The chemical problem at this site is how to cover a largely helical surface where aromatic rings and methionines lie among arginines and exposed loop backbone. The target is a bacterial helix-turn-helix regulator of the AraC family, from Pseudomonadota, possibly a single domain of it. The binder is a nanobody. All structures and changes in binding described here are calculated, and none is measured.

Target sequence: MQELAERINMTERTLARYSQKELGMSLHEWRQRLKVMKAMTMLNQGKTIESIAFDLGYASASAFIYMFKRWMGFTPDQFRKLYQ

Starting nanobody: QVQLVESGGGLVQAGGSLRLSCAASGRTFIIFIMGWFRQAQGKEREFVATILTLVGLTYYTNSVKGRFTISRDDATNTVYLQMNSLKPEDTAIYYCAASTSLNFGRAISESLYDYWGQGTQVTVSS

The predicted pose of the binder on its target:
């Protein structure tokens, strides 16, 4: 849990040192990827889908589930079952 | 922008073990999925195993479950494939692959992977 959160923070710090030109994609695209990674951390911490959705700024659990599935290829519940 | 180099292939007798390594270099912070594919002579390349790097989530093709283990060392950006109880049908060129995508649901598809290694030969004799 703490190790995963530390890896995500290290990724954010690494990205802060790079320009959009050096990244090869927009900062918006990178920020969306980071949001998905933060969701994975919260899922591993056992937080509810509703809590995660509100913490990440989604209007509803359904909106979060749709975003997560679009990026990951499976729902947050499926992810939790695979990861335990 | 990312280079992958496999190592650890070789000749081994059936029932034996090998560990393959895939070292990633370059802009490795853009890589979220890494996997192994293999191609036996005269056959199409097939999925073997994959890992979602930051969380360590893994998936395996059925024929290797319980015998192969994929793992990653984040400090060195190296992915391993531990292959135990090897069989002659595991003989193939093994390729490491990496993706900038988070779509682990598609991780069995070659089209998800943007970067490929050169391959390392694994030969299992009976």
């Amino acid at each position: 849990m703490q190790e995963l959160a530390e890896r995500i923070n290290m990724t954010e710090r690494t990205l802060a040192r790079y320009s959009q030109k050096e990244l090869g994609m927009s900062l918006h695209e990178w920020r969306q990827r980071l949001k998905v990674m933060k969701a994975m951390t919260m899922l591993n911490q056992g937080k509810t889908i509703e809590s995660i959705a509100f913490d990440l700024g989604y209007a509803s659990a359904s909106a979060f589930i749709y975003m997560f599935k679009r990026w990951m290829g499976f729902t947050p519940d499926q992810f939790r079952k695979l990861y335990q | 922008q990312v280079q992958l180099v496999e190592s650890g292939g070789g000749l081994v007798q059936a029932g034996g073990s090998l560990r393959l390594s895939c070292a990633a270099s370059g802009r490795t912070f853009i890589i979220f999925i890494m996997g192994w594919f293999r191609q036996a002579q005269g056959k199409e390349r097939e999925f073997v195993a994959t890992i979602l790097t930051l969380v360590g989530l893994t998936y395996y093709t059925n024929s290797v479950k319980g015998r192969f283990t994929i793992s990653r060392d984040d400090a060195t950006n190296t992915v391993y494939l531990q292959m135990n109880s090897l069989k002659p049908e595991d003989t193939a060129i093994y390729y490491c692959a990496a993706s900038t995508s988070l779509n682990f649901g598609r991780a069995i598809s070659e089209s998800l992977y943007d970067y490929w290694g050169q391959g390392t030969q694994v030969t299992v004799s009976s």

Residues are numbered sequentially along each chain, not by an antibody scheme. Mutations are always in the nanobody, and each mutant is built on and compared with the template, the best design so far.

The first mutation is L102W in CDR3, where leucine rests against target R33 and V36. It is predicted to weaken binding greatly. No reliable bound structure emerges, perhaps because the rigid indole is too broad for this spot.

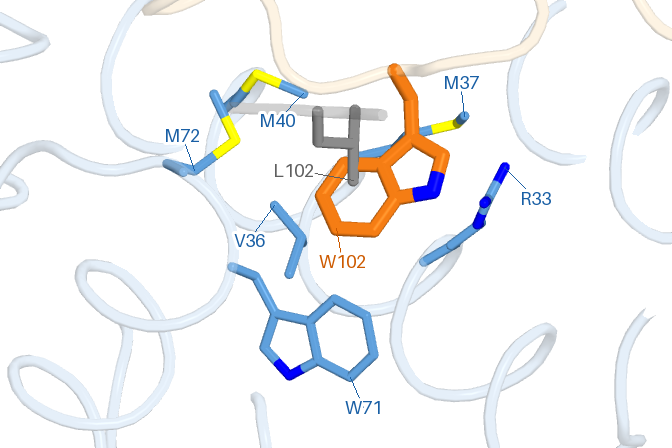
L102W beside target R33, V36 and M72, with the old side chain gray, the new one orange and target residues blue. Throughout, dashed lines are the polar contacts of just the one model drawn; a bond that most other predictions lack is treated as absent in the text.

N103K replaces a CDR3 asparagine that touches target M72 and hydrogen-bonds to the backbones of target W71 and G73. A large loss of binding is predicted. The complex cannot be placed with confidence; a long, charged lysine may be unable to reproduce the short amide's fit against the target backbone.

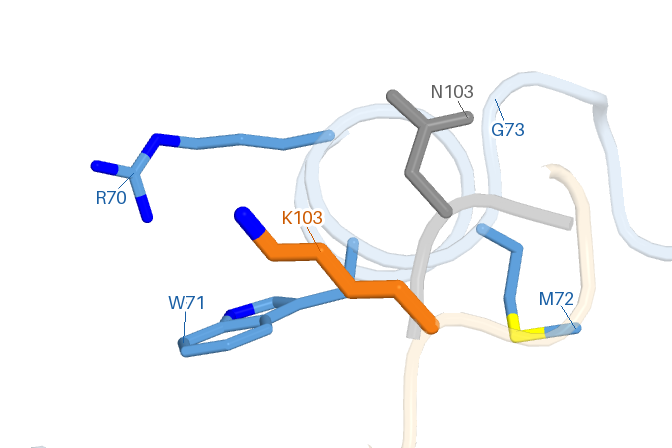
N103K with target R70, W71, M72 and G73.

V55N changes a CDR2 valine lying against target L4, F79 and Y83. The mutation is predicted to weaken binding. Asparagine touches and hydrogen-bonds to target Y83, and binder L52 reaches target F79, but position 55 loses target L4 and F79. In this template, the polar bond seems not to repay the lost nonpolar contact.

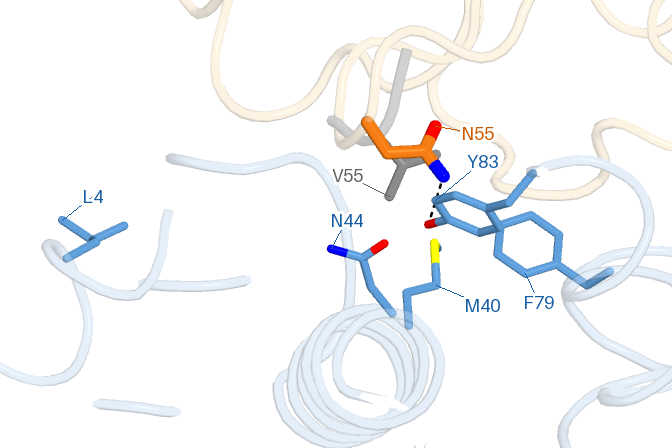
V55N near target L4, F79 and Y83.

The next mutant combines F32D, L57Y, L102W and G105L. In CDR1, F32 covers target W30, R33 and M37; in CDR2, L57 meets target F79, L82 and Y83. L102 touches target R33 and V36, and CDR3's G105 pairs its backbone with target M72. Predicted binding is far weaker, and no credible complex forms. L102W is damaging alone, so the others cannot be judged.

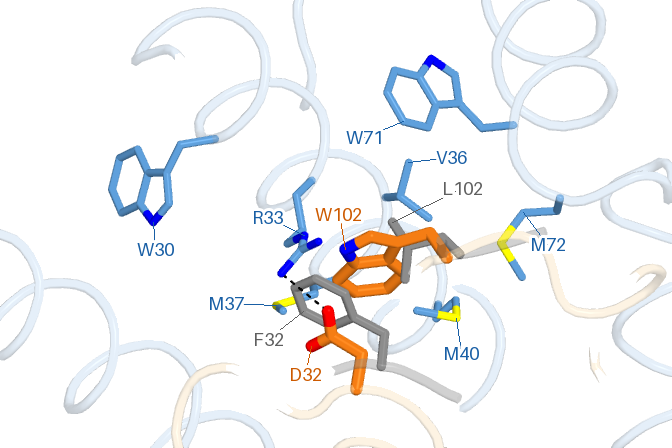
L102W and F32D around target W30, R33, V36 and M37.

F29W and L54I come together. CDR1's F29 contacts target T14, Y18, L23 and W30, while CDR2's L54 contacts target L4, R7 and M37. The pair is predicted to strengthen binding and becomes the template. Tryptophan trades target Y18 for M10, and isoleucine adds target M40. Binder R27 also gains a hydrogen bond to the backbone of target K21. Better nonpolar coverage is a plausible reason, though neither mutation can be credited alone.

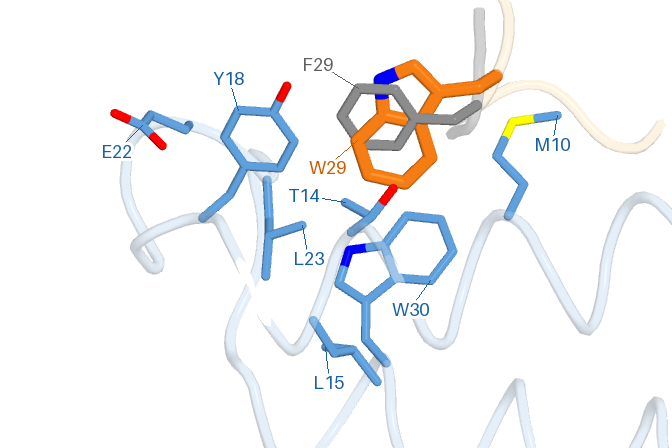
F29W among target M10, T14, Y18, L23 and W30.

L102M returns to the leucine against target R33 and V36. Stronger binding is predicted, and the mutation joins the template. Methionine keeps both neighbors and reaches target M72. Its slim, flexible chain probably extends into space that tryptophan cannot enter without disruption.

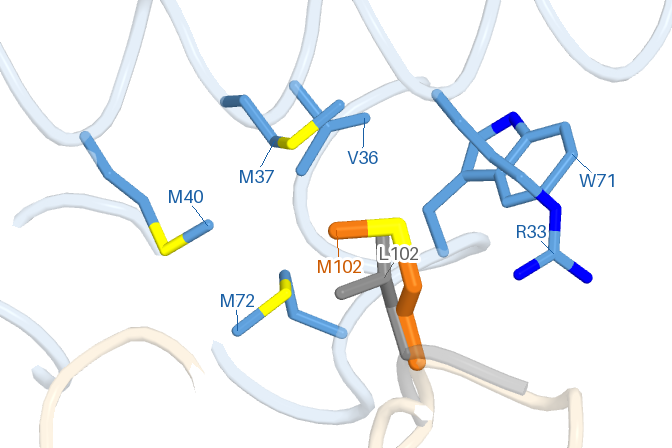
L102M with target R33, V36 and M72.

W29M, I30T, L52Y and S101Y span all three CDRs. Here W29 touches target M10 and W30, and I30 touches target M25 and W30; L52 only grazes target M72, as S101 does target R33. This mutant is predicted to weaken binding severely. It yields no dependable structure. Thinner CDR1 packing or crowding by the tyrosines could be responsible.

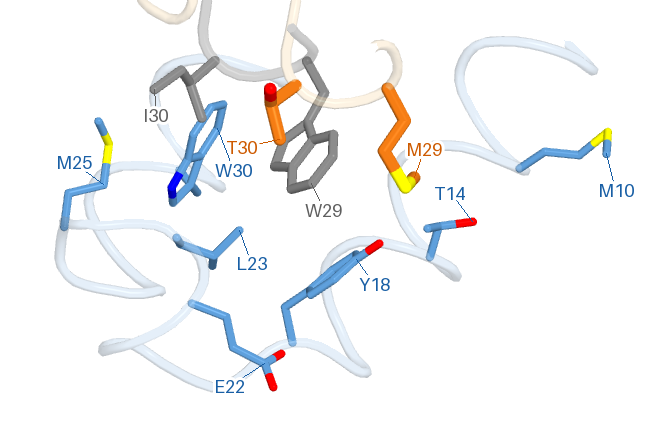
W29M and I30T near target M10, M25 and W30.

F104H alters the CDR3 ring that lies on target F74 while its backbone bonds to target M72. The prediction is much weaker binding. Histidine keeps both interactions, so the contacts do not explain the drop. A smaller, more polar ring may be a poorer partner for the target phenylalanine.

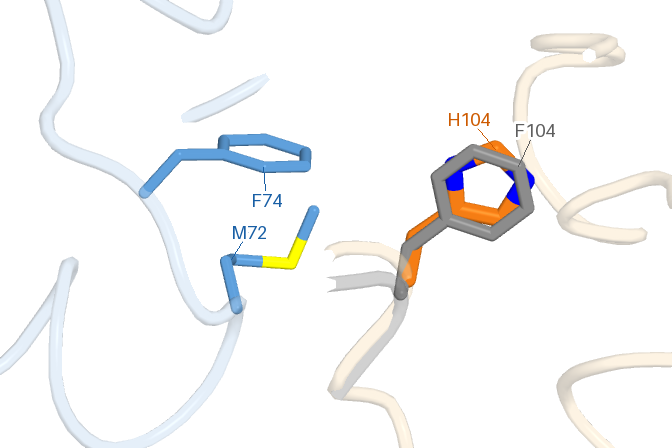
F104H beside target M72 and F74.

L57H and N103W replace the leucine now against target F74 and L82 and the asparagine at target W71, M72 and G73. Together they are predicted to weaken binding sharply. Histidine shifts to target F79 and Y83. Tryptophan keeps the backbone bond to target W71 but loses the hydrogen bond to target G73, and binder M102 leaves target M72. A disturbed CDR3 fit or a polar ring among nonpolar neighbors may be the cost.

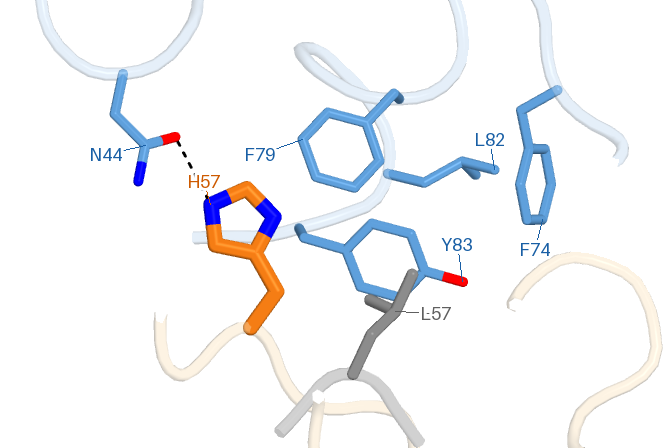
L57H near target F74, F79, L82 and Y83.

Another mutant carries I54V, V55N, M102L and, in CDR3, S111G. I54 contacts target L4, R7, M37 and M40; V55, target L4, F79 and Y83; and M102, target R33, V36 and M72. S111 has no lasting contact. Binding is predicted to weaken. V54 retains only target M37 and M40, N55 only hydrogen-bonds to target Y83, and L102 loses target M72. Reversing the favorable methionine mutation probably contributes.

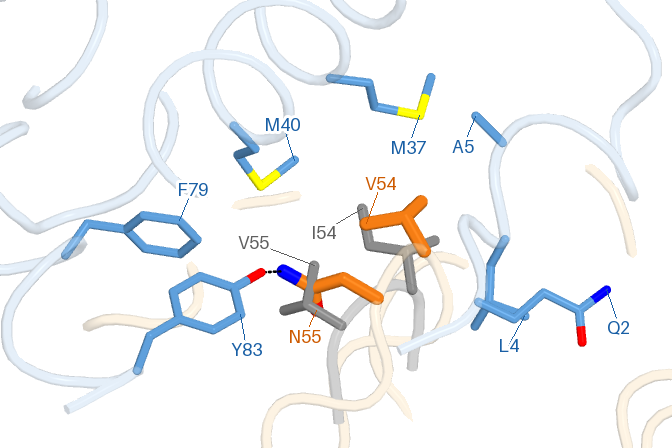
I54V and V55N with target L4, M37, M40, F79 and Y83.

F104L removes the ring against target F74. It is predicted to weaken binding, though less than histidine does. Leucine still touches target F74 and bonds to the backbone of target M72, while binder I30 leaves target W30. The order suggests that nonpolar character matters at 104, with phenylalanine's broad face adding something more.

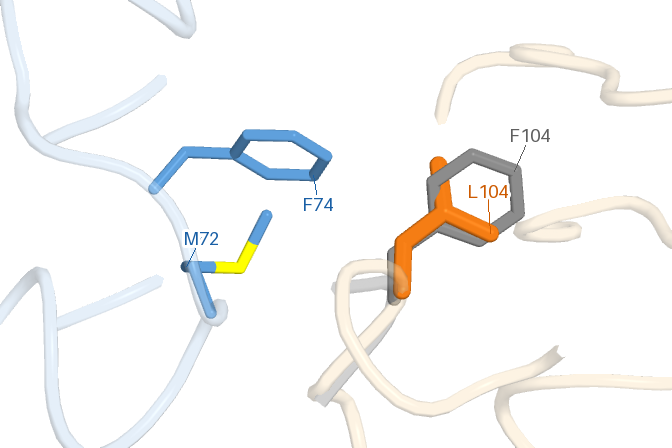
F104L next to target M72 and F74.

F32L and F104R replace the rings on target W30, R33 and M37 and on target F74. A steep fall in binding is predicted, with no trustworthy bound structure. Arginine at 104 is a likely culprit given the other substitutions there, but the share of F32L is unknown.

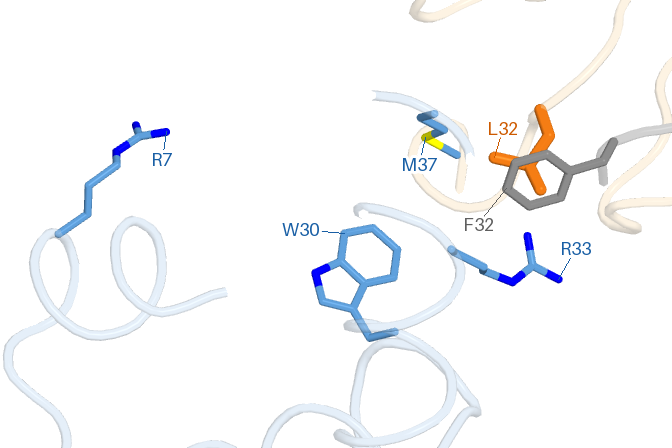
F32L among target R7, W30, R33 and M37.

R27H, I54F, V55N and L57I follow. CDR1's R27 hydrogen-bonds to the backbone of target K21. I54 touches target L4, R7, M37 and M40, V55 touches target L4, F79 and Y83, and L57 touches target F74 and L82. The combination is predicted to strengthen binding and becomes the template.

H27 makes no persistent contact, F54 lies on target M37 and M40, N55 hydrogen-bonds to target Y83, and I57 meets target F79, L82 and Y83. Binder L52 gains target F79 and binder F104 gains target L82, while binder R72 and D74 lose, respectively, an attraction and a repulsion with target E3. Repacking around target F79 and L82 may offset the valine's loss, which would explain why N55 is tolerated here. No single mutation is isolated.

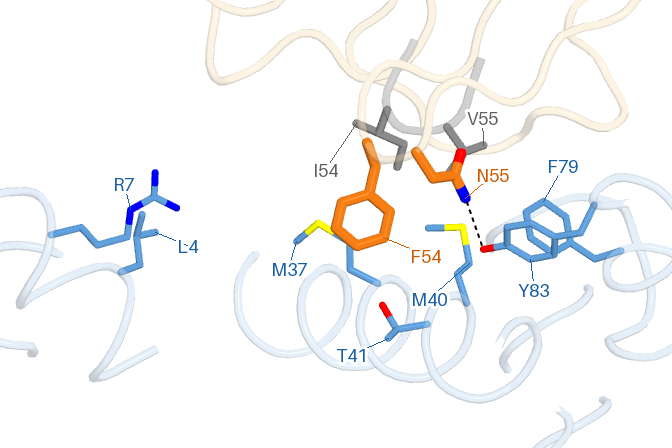
I54F and V55N near target M37, M40, F79 and Y83.

W29F, I57L and M102L restore starting residues, alongside G105A. W29 contacts target L23 and W30; I57, target F79, L82 and Y83; and M102, target R33, V36 and M72. G105 bonds to the backbone of target M72. Weaker binding is predicted. F29 adds target I8 and Y18, and A105 touches target G73 and F74. However, L57 loses target Y83, L102 loses target M72, and binder N103 loses its bond to target G73. These losses apparently outweigh the gains.

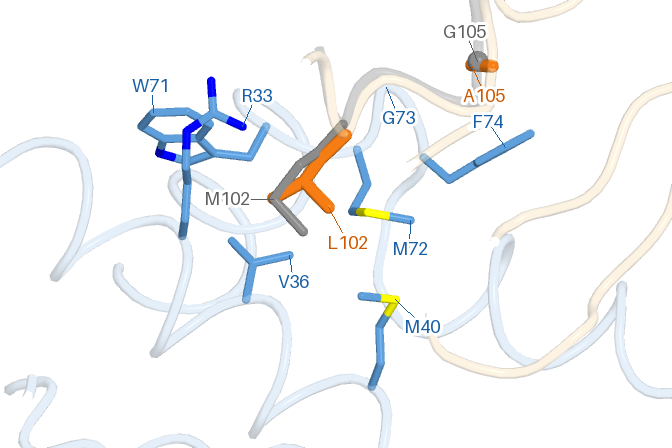
M102L and G105A with target R33, V36, M72, G73 and F74.

G105Y and E110R, both in CDR3, change the glycine paired with target M72 and a glutamate with no regular contact. Predicted binding is about the same, and the template stays. Tyrosine keeps the backbone bond and lies on target G73 and F74, while binder N103 again loses its bond to target G73. The two effects may cancel. R110 stays clear of the target.

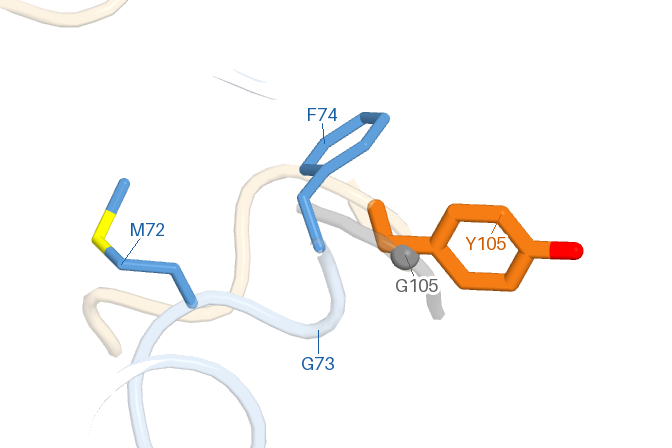
G105Y beside target M72, G73 and F74.

F32E, I57W, S101D and F104Y are combined next. F32 covers target W30, R33 and M37, I57 meets target F79, L82 and Y83, S101 brushes target R33, and F104 touches target F74 and L82. They are predicted to weaken binding greatly, leaving no convincing complex. Buried acids or oversized rings are possible causes, and cannot be separated.

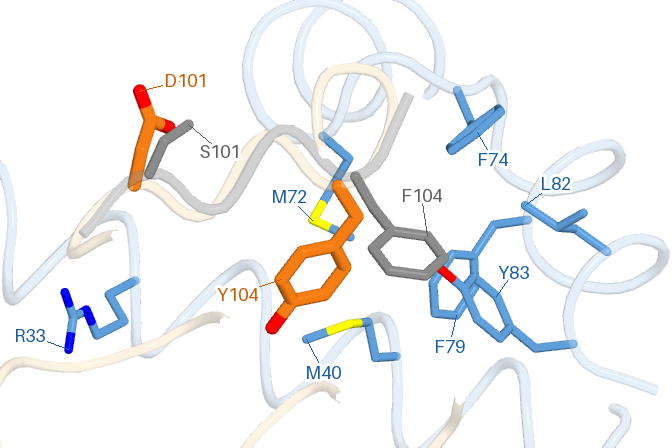
F104Y and S101D near target R33, M72, F74 and L82.

S109A changes a CDR3 serine with no sustained target contact. Predicted binding is essentially unchanged, and the template is kept. Alanine also stays away from the target, which probably explains the indifference.

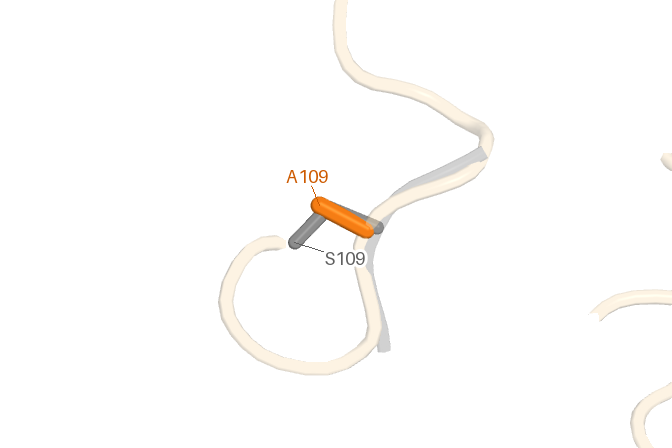
S109A, with no target residue near enough to draw.

The best design carries R27H, F29W, L54F, V55N, L57I and L102M. It is predicted to bind far more strongly than the start, with moderate confidence in the modelled interface.

Final nanobody: QVQLVESGGGLVQAGGSLRLSCAASGHTWIIFIMGWFRQAQGKEREFVATILTFNGITYYTNSVKGRFTISRDDATNTVYLQMNSLKPEDTAIYYCAASTSMNFGRAISESLYDYWGQGTQVTVSS

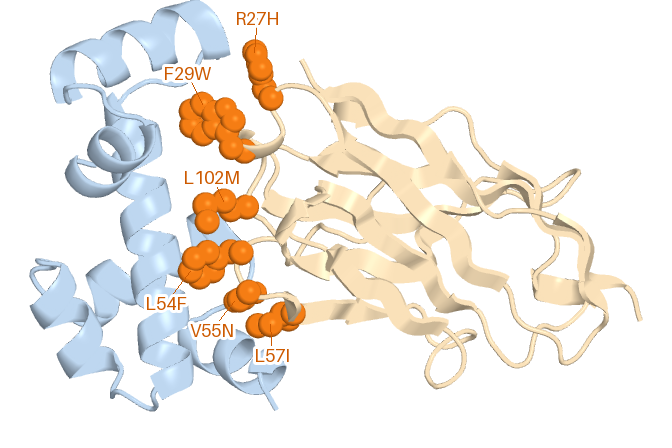
The final complex, with the target pale blue, the nanobody pale orange and side chains differing from the start as orange spheres.

For this target, the predictions favor fitted nonpolar side chains around a CDR3 whose backbone bonds to target R33, W71 and M72. The clearest binder preferences are flexible methionine at 102, spanning target R33, V36 and M72; a short amide at 103; and phenylalanine at 104, against target F74 and L82. Glycine suffices at 105.

Less certainly, since these binder positions change only in combination, they favor aromatics at 29 and 32 around target W30, a large nonpolar residue at 54 over target M37 and M40, and isoleucine at 57 against target F79, L82 and Y83. Binder N55 suits target Y83 only with the accompanying mutations.

The predictions argue against tryptophan at 102, lysine at 103 and histidine or leucine at 104. Every mutant lacking binder F32 also fares poorly, though never with that mutation alone, so keeping this ring is the cautious choice.